The starting design is a nanobody modelled against the basal-body rod modification protein FlgD of Marinobacterium lacunae. It sits with its CDR2 and CDR3 loops, and a little of its framework, on an acidic patch of target strands and loops. Every structure and every effect on binding described here is computed rather than measured.

Target sequence: MFMELLIAQLQNQDPTDPTDTAEYMNQMATLTQVESTMALSDSLEELSSSLSTSQKALQASSLVGQNIFVEAETAELDDSGTIDGAFVLSTSASDVRYTVYDSEGNRVDQISLGSQLSGTQNFTWNGAGNEAGTYTVVVEADTGDGYEEITAYLPQNVNSVTLGTSGSSLTINTDLGQFTMDDVLQIG

Starting nanobody: QVQLVESGGGLVQAGGSLRLSCAASGRTDSIKVMGWFRQAPGKEREFVAAIAWKFGTTYYADSVKGRFTISRDNAKNTVYLQMNSLKPEDTAVYYCAAAPRRNDVRDEEEYDYWGQGTQVTVSS

Backbone model:
């Protein structure tokens, strides 16, 4: 098509105006380049969407039935008899303690972990002798001026994962609510 | 400091409903738990309900479960107690309380801030 149009125009070219064909061909080349760039952009979007979908499917297949550790104040005490937890310290603490409350709001335990280094630290509450159910776990750190509450990350079982549409993050569904991968401190 | 003001008390027939409000002012960003206690004449003050502020976890005394609902409005720094199916035994002065830390919600000694109370009277 382009070469046929070029040939036809050269055959009909007015000797006194040879630049009309050159300007027309430059405009056609520019439009062709713009179309090619748009097609490439569309192909990149399709590839990105396909990759995102494949990544979501892989994440979903590994998450259902697992525990994720997210910012929370409650966790379930099940047949294992324990509740795992985590916290993140930006600086060392002279003591970290956690307090456990039952579903009625009564304090049932308080455990001191002693001094803790900065970084992610894990703990396990031994809930043996307590009824299965929902418990509240509050973590406090003493960095020199008494105890202050810090964010606790508690396990939530993944019931399902919603993949969503192209370009959206997958949604992790738990009994506590919905989360994204950005909300997860650790898996398992 | 935190100041608490209750409202919504009054006289109601048995089986009726009331909604109590507790508005917090002052250093409300420090509040971790808000709760309701009540004191009937000649009795000790007893726990009714509480709500943890950050995650909204709720707690109720056995005597009010299924009849009372605690809720909050973070924008207004206000907690509500919706009291349904009221009984003459619910007659008391109702107090709003707040704690600047997570606490044993049933232990009144673990609340730092208290309102003046609002009277609820349930007639038979």
């Amino acid at each position: 098509m382009f070469m046929e149009l070029l040939i036809a125009q050269l055959q009909n070219q007015d000797p006194t105006d040879p630049t009309d064909t050159a300007e027309y061909m430059n405009q056609m080349a520019t439009l062709t380049q713009v179309e090619s760039t748009m097609a490439l952009s569309d192909s990149l979007e399709e590839l990105s969407s396909s990759l995102s979908t494949s990544q979501k499917a892989l994440q979903a297949s590994s998450l259902v039935g697992q525990n994720i550790f997210v910012e929370a104040e409650t966790a379930e005490l099940d047949d294992s008899g324990t509740i795992d937890g985590a916290f993140v310290l930006s600086t060392s603490a002279s003591d970290v303690r956690y307090t456990v409350y039952d579903s009625e709001g009564n304090r049932v335990d308080q455990i001191s972990l002693g001094s803790q280094l900065s970084g992610t630290q894990n703990f396990t509450w031994n809930g043996a002798g307590n009824e299965a159910g929902t418990y509240t776990v509050v973590v406090e750190a003493d960095t020199g001026d008494g105890y202050e509450e810090i964010t606790a990350y508690l396990p939530q079982n993944v019931n399902s994962v919603t993949l969503g549409t192209s370009g959206s993050s997958l949604t992790i569904n738990t009994d506590l609510g919905q989360f994204t991968m950005d909300d997860v401190l650790q898996i398992g | 400091q935190v100041q608490l003001v209750e409202s919504g008390g009054g006289l109601v027939q048995a089986g009726g409903s009331l909604r109590l409000s507790c508005a917090a002012s002052g250093r409300t960003d420090s509040i971790k738990v808000m709760g309701w206690f009540r004191q009937a004449p000649g009795k000790e003050r007893e726990f009714v309900a509480a709500i943890a502020w950050k995650f909204g976890t709720t707690y109720y005394a056995d005597s009010v479960k299924g009849r009372f609902t605690i809720s909050r409005d973070n924008a207004k720094n206000t907690v509500y107690l919706q009291m349904n199916s009221l009984k003459p035994e619910d007659t008391a002065v109702y107090y709003c309380a707040a704690a600047p830390r997570r606490n044993d919600v049933r232990d009144e000694e673990e609340y730092d801030y208290w309102g003046q109370g609002t009277q609820v009277t349930v007639s038979s």

Residues are numbered sequentially along each chain, not by an antibody scheme. In CDR2, Phe55 lies against the target's Glu71, Ala72 and Glu73, Thr57 hydrogen-bonds to that same Glu73, and Tyr59 covers the target loop from Ser103 to Gly105. The target's Glu104 forms salt bridges with the binder's Lys65 and Arg106, although the binder's Asp62 puts a like charge nearby. In CDR3, Arg102 pairs with target Glu73, Glu110 pairs with target Arg107, and Val105 makes a backbone hydrogen bond with target Gly105. Each trial mutates the incumbent, the best design so far.

What does Lys32→Thr do in CDR1? It comes out far behind the starting design in the prediction. Lys32 only grazes the target's Glu149, yet with threonine the nanobody has no reliable placement. A long, positive side chain may matter more near this acidic surface than its light contact suggests.

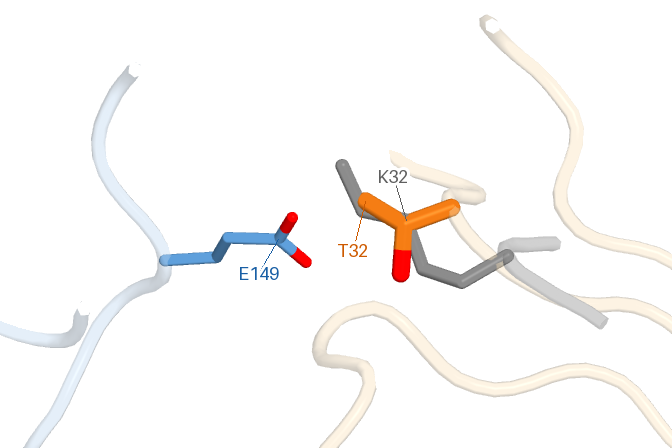
Lys32→Thr beside target Glu149, with the old side chain in gray, the new one in orange and the target in blue. Each close-up shows one of several predicted models, with close polar atoms joined by dashes; the text follows the consensus of the predictions, so the two can differ.

How does Lys32→Arg fare at the same position? This mutation comes out ahead and becomes the incumbent. Where lysine brushed the target's Glu149, arginine forms salt bridges with both Glu149 and Glu73. It keeps the positive charge, and its longer reach and broad guanidinium group probably let it span the two carboxylates.

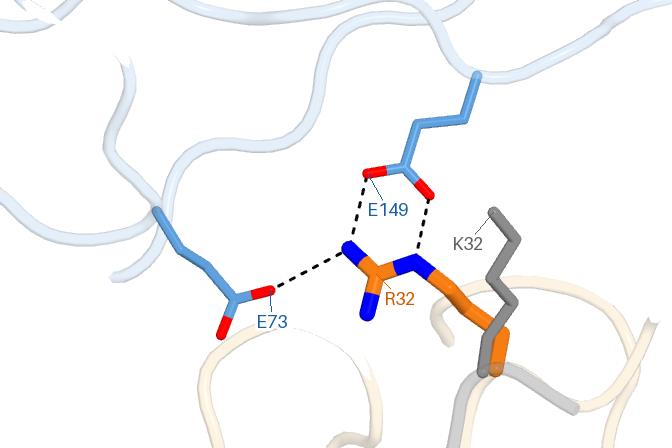
Lys32→Arg with target Glu73 and Glu149.

With Arg32 carried forward, what follows from Thr57→Arg in CDR2? The prediction puts it far behind. Threonine hydrogen-bonds to the target's Glu73, while the arginine variant finds no convincing pose. The likely problem is room, since a complementary charge is of little use if its side chain cannot fit.

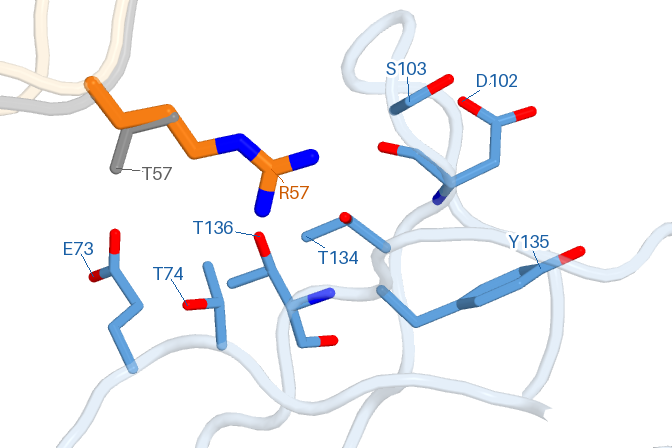
Thr57→Arg laid onto the earlier design's pose, near target Glu73, Thr74 and Thr136.

Where does Tyr59→Glu, also in CDR2, leave the design? It ends up far behind the incumbent. Tyrosine rests on the target's Ser103, Glu104 and Gly105 and hydrogen-bonds to Thr136, and without it the modelled complex is uncertain. Glutamate removes the ring and would bring a negative charge toward target Glu104, either of which could hurt.

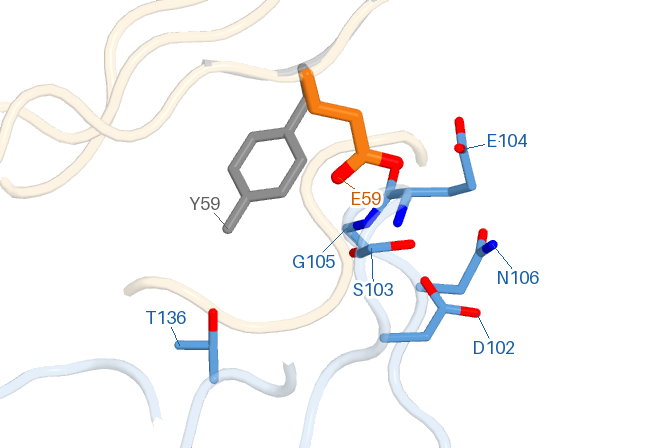
Tyr59→Glu superimposed on the earlier pose, with the target's Asp102 to Asn106 loop and Thr136.

What about Tyr59→Glu + Glu110→Asp, which adds a CDR3 mutation? The pair also falls far behind. No dependable pose remains to replace the tyrosine's loop contacts or the salt bridge from Glu110 to target Arg107. Because Tyr59→Glu does comparable damage alone, this trial says little about the aspartate.

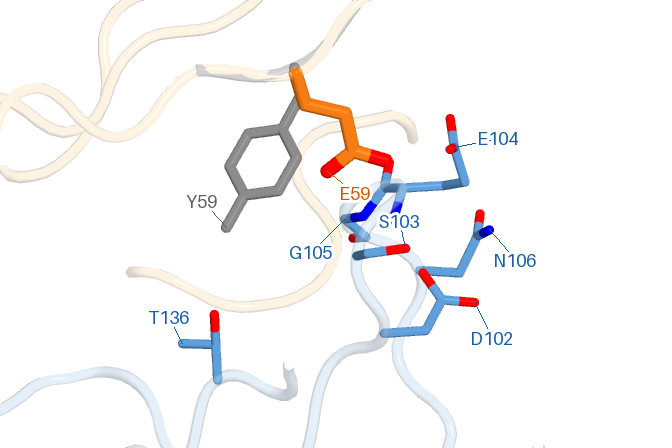
The pair's Tyr59→Glu mutation laid onto the earlier pose, near target Ser103, Glu104, Gly105 and Thr136.

And Glu110→Asp by itself? It comes out far behind in the prediction. The salt bridge to target Arg107 disappears, and Asp110 keeps no consistent contact. The binder's Asp104 also loses its hold on target Asn106 and Arg107, while the binder's Arg101 ends up near the like-charged target Arg97. Aspartate is just one methylene shorter, but that seems enough to miss the partner and disturb CDR3.

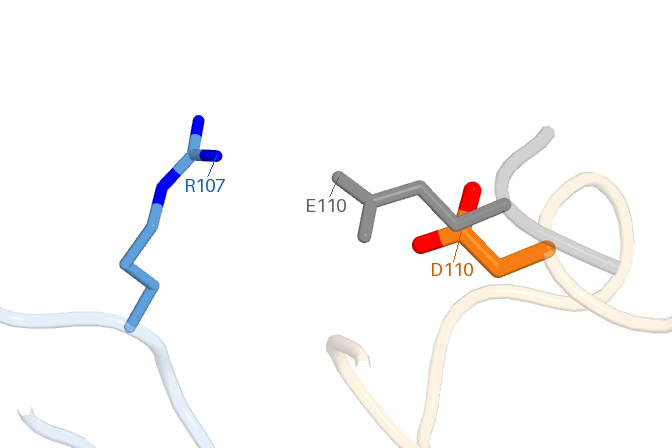
Glu110→Asp with target Arg107.

How does Arg101→Thr + Glu110→Asp compare with the incumbent? It trails by a wide margin. The binder's Arg101 has only a glancing contact with target Glu140, Glu110 supplies the bridge to target Arg107, and the double mutant cannot be placed with confidence. Threonine removes the like-charge encounter seen in the previous trial, so that repulsion is unlikely to be the whole problem with Asp110.

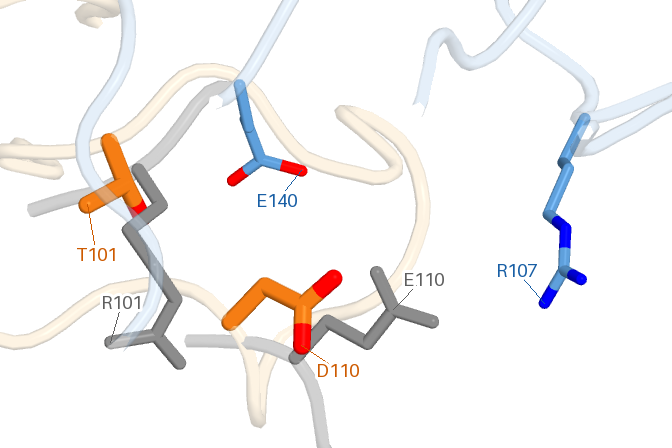
Arg101→Thr + Glu110→Asp with target Arg107 and Glu140.

What happens with Asp104→Gly in CDR3? The design drops far behind. In the incumbent, Asp104 lies against target Asn106 and Arg107 and hydrogen-bonds to the backbone of the latter, whereas the glycine variant has no settled pose. Glycine both deletes the side chain and frees the backbone, so the loop may lose its shape.

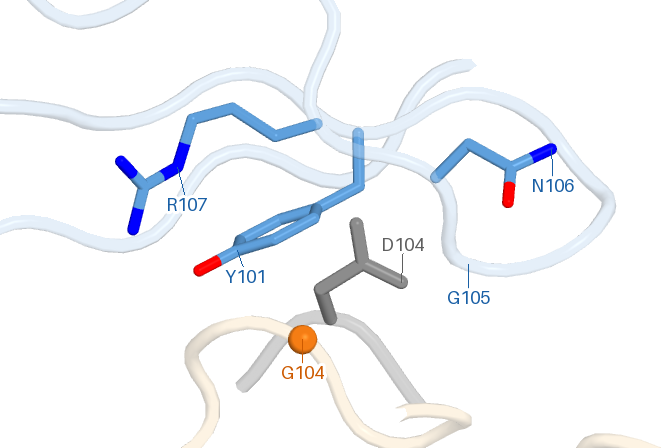
Asp104→Gly among target Tyr101, Gly105, Asn106 and Arg107.

What does the neighbouring mutation Asn103→Gly do? It comes out behind, though less severely. Asn103 skims the target's Tyr101, Gly105 and Arg107, and glycine keeps only the faint touch on Tyr101. The binder's Lys54 gains a salt bridge with target Glu71, but its Asp104 loses the contacts with target Asn106 and Arg107. A looser CDR3 is again a plausible cause.

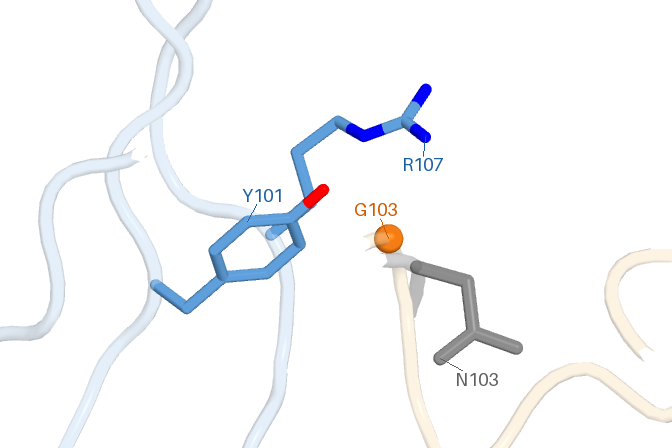
Asn103→Gly with target Tyr101 and Arg107.

Back in CDR2, how does Lys54→Glu + Phe55→Tyr turn out? The prediction places it far behind. Lys54 scarcely reaches target Thr151, Phe55 covers target Glu71 through Glu73, and the variant yields no trustworthy arrangement. Reversing a charge beside an acidic patch is the natural suspect, but this trial cannot separate the two mutations.

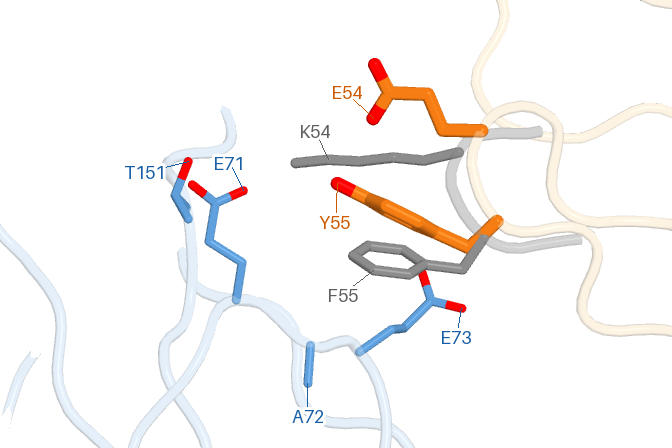
Lys54→Glu + Phe55→Tyr laid onto the earlier pose, with target Glu71, Ala72, Glu73 and Thr151.

What if the mutation is Lys54→Leu, with nothing else changed? This too lands far behind. The pose becomes uncertain, which the loss of a marginal contact with target Thr151 does not explain. Both replacements tried here remove a positive charge, so lysine may contribute through longer-range attraction to the target's glutamates.

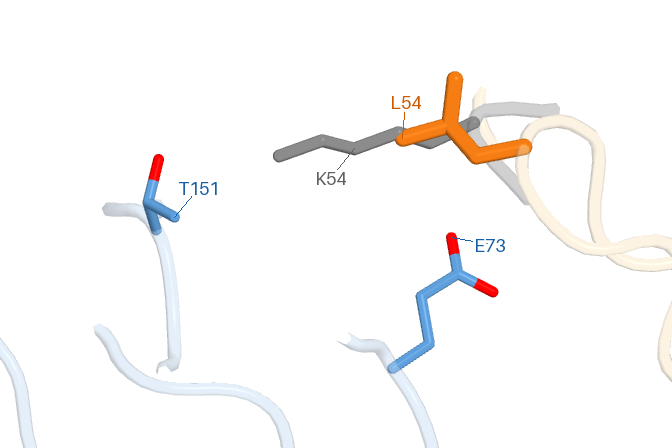
Lys54→Leu with target Glu73 and Thr151.

Where does Tyr59→Asp stand? It comes out far behind the incumbent. The ring on target Ser103 to Gly105 and the hydroxyl that can reach Thr136 are gone, and no clear docking emerges. Like glutamate, aspartate probably covers this loop poorly and is unwelcome beside target Glu104.

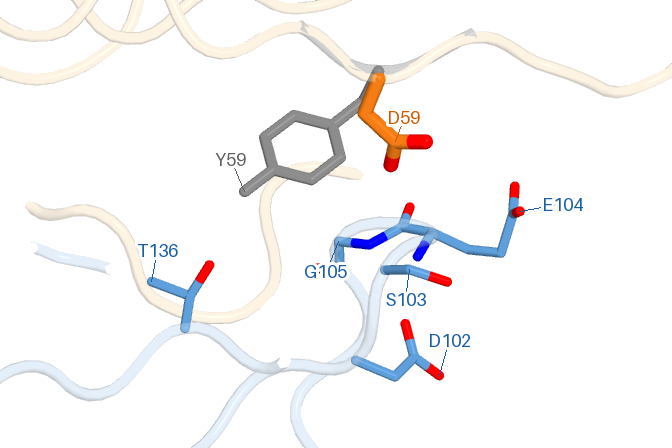
Tyr59→Asp superimposed on the earlier pose, near target Ser103, Glu104, Gly105 and Thr136.

What comes of Asn103→Leu + Asp104→Gly in CDR3? Together they fall far behind. Asn103 touches the target only lightly, while Asp104 engages target Asn106 and Arg107, and with both replaced the nanobody has no well-defined position. The glycine alone causes a similar setback, so all that can be said of leucine is that it brings no rescue.

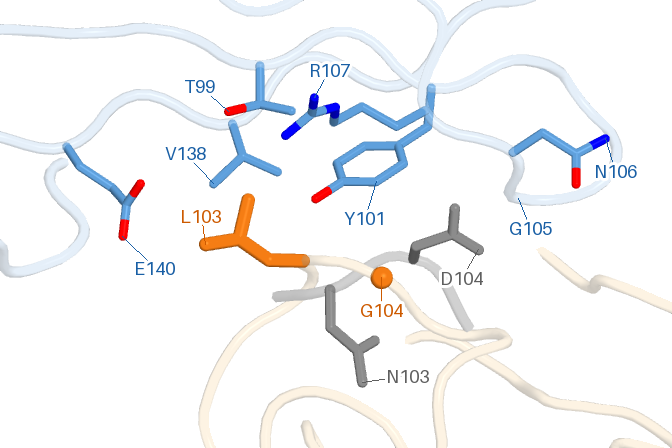
Asn103→Leu + Asp104→Gly near target Tyr101, Asn106, Arg107 and Val138.

How does Arg102→Phe, also in CDR3, fare? It comes out ahead in the prediction and joins Arg32 in the incumbent. Arg102 had a salt bridge with target Glu73, a backbone hydrogen bond to Tyr101 and contact with Val138. Phenylalanine gives up the two polar links and nestles against target Tyr101, Thr136 and Val138. The binder's Thr57 gains a backbone hydrogen bond to target Glu73 and contact with Thr74, although the binder's Asp104 loses its grip on target Asn106 and Arg107. These strand residues appear to offer a nonpolar seat for a ring, and the lost bridge may cost little because Arg32 already pairs with Glu73.

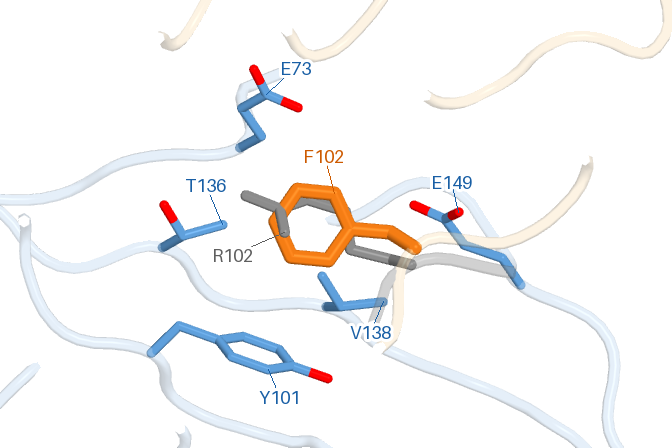
Arg102→Phe with target Glu73, Tyr101, Thr136 and Val138.

On that background, what does Phe55→Tyr + Asp104→Pro do? The pair moves ahead, and both mutations are carried forward. Tyr55 lies on target Glu71, Ala72 and Glu73 just as phenylalanine did. Asp104 by now only brushes the target, whereas proline sits against its Tyr101 and Arg107. The binder's Phe102 gains a backbone hydrogen bond to target Tyr101, and Val105 recovers its contact and backbone hydrogen bond with target Gly105. Proline may be stiffening CDR3 in a useful shape, which would fit the poor showing of glycine here, but neither mutation is tested alone.

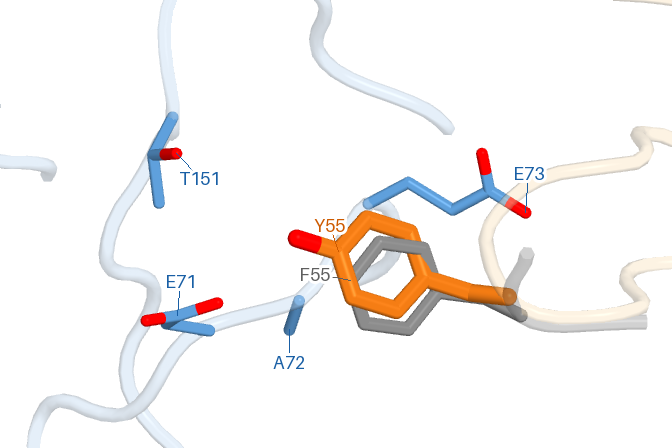
The pair's Phe55→Tyr mutation with target Glu71, Ala72, Glu73 and Thr151.

What is the effect of Tyr59→Ala + Val105→Asn? The variant comes out far behind, so the incumbent stays. Tyr59 and Val105 both rest on the target loop around Gly105, and replacing them leaves no reliable pose. Alanine strips away the ring and asparagine could upset the backbone pairing, though the blame cannot be divided between them.

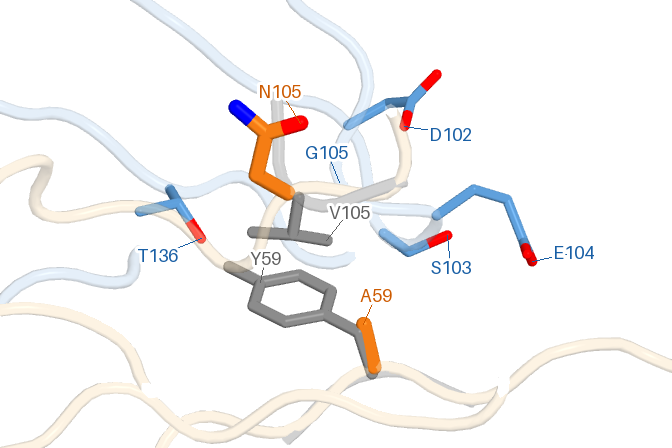
Tyr59→Ala + Val105→Asn laid onto the earlier pose, near target Ser103, Glu104, Gly105 and Thr136.

The best design overall carries Lys32→Arg + Phe55→Tyr + Arg102→Phe + Asp104→Pro. It comes out far ahead of the start in the prediction, with a confidently modelled interface.

Final nanobody: QVQLVESGGGLVQAGGSLRLSCAASGRTDSIRVMGWFRQAPGKEREFVAAIAWKYGTTYYADSVKGRFTISRDNAKNTVYLQMNSLKPEDTAVYYCAAAPRFNPVRDEEEYDYWGQGTQVTVSS

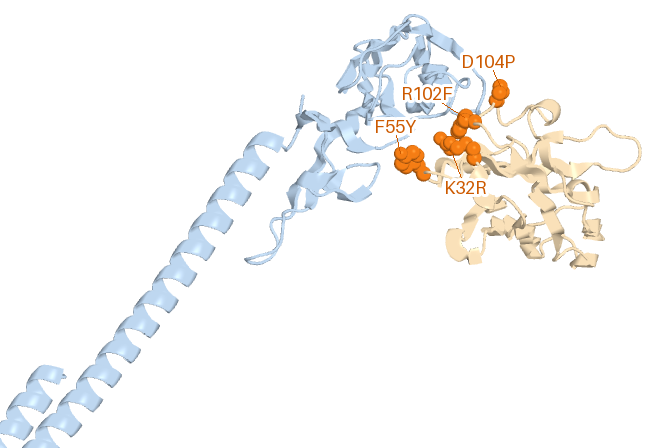
The whole final complex, with the target in pale blue, the binder in pale orange and the side chains that differ from the start as orange spheres.

Against this target, the predictions favor positive side chains facing the glutamates: Arg32 for target Glu73 and Glu149, and the unvaried Lys65 and Arg106 for target Glu104. They favor aromatic rings at binder position 55 over target Glu71 to Glu73, at 59 over the Ser103 to Gly105 loop, where tyrosine also bonds to Thr136, and at 102 against target Tyr101, Thr136 and Val138. A small hydrogen-bonding residue suits binder position 57, and CDR3 seems best kept firm, with Pro104 against the target and Val105 paired to its backbone.

The predictions disfavor an acid at binder position 59, a bulky arginine at 57, glycine at 103 or 104, and loss of the positive charge at 32 or 54, even where the original contact looks minor. They also disfavor shortening Glu110 in the background tested, although its salt bridge is not among the final design's main contacts.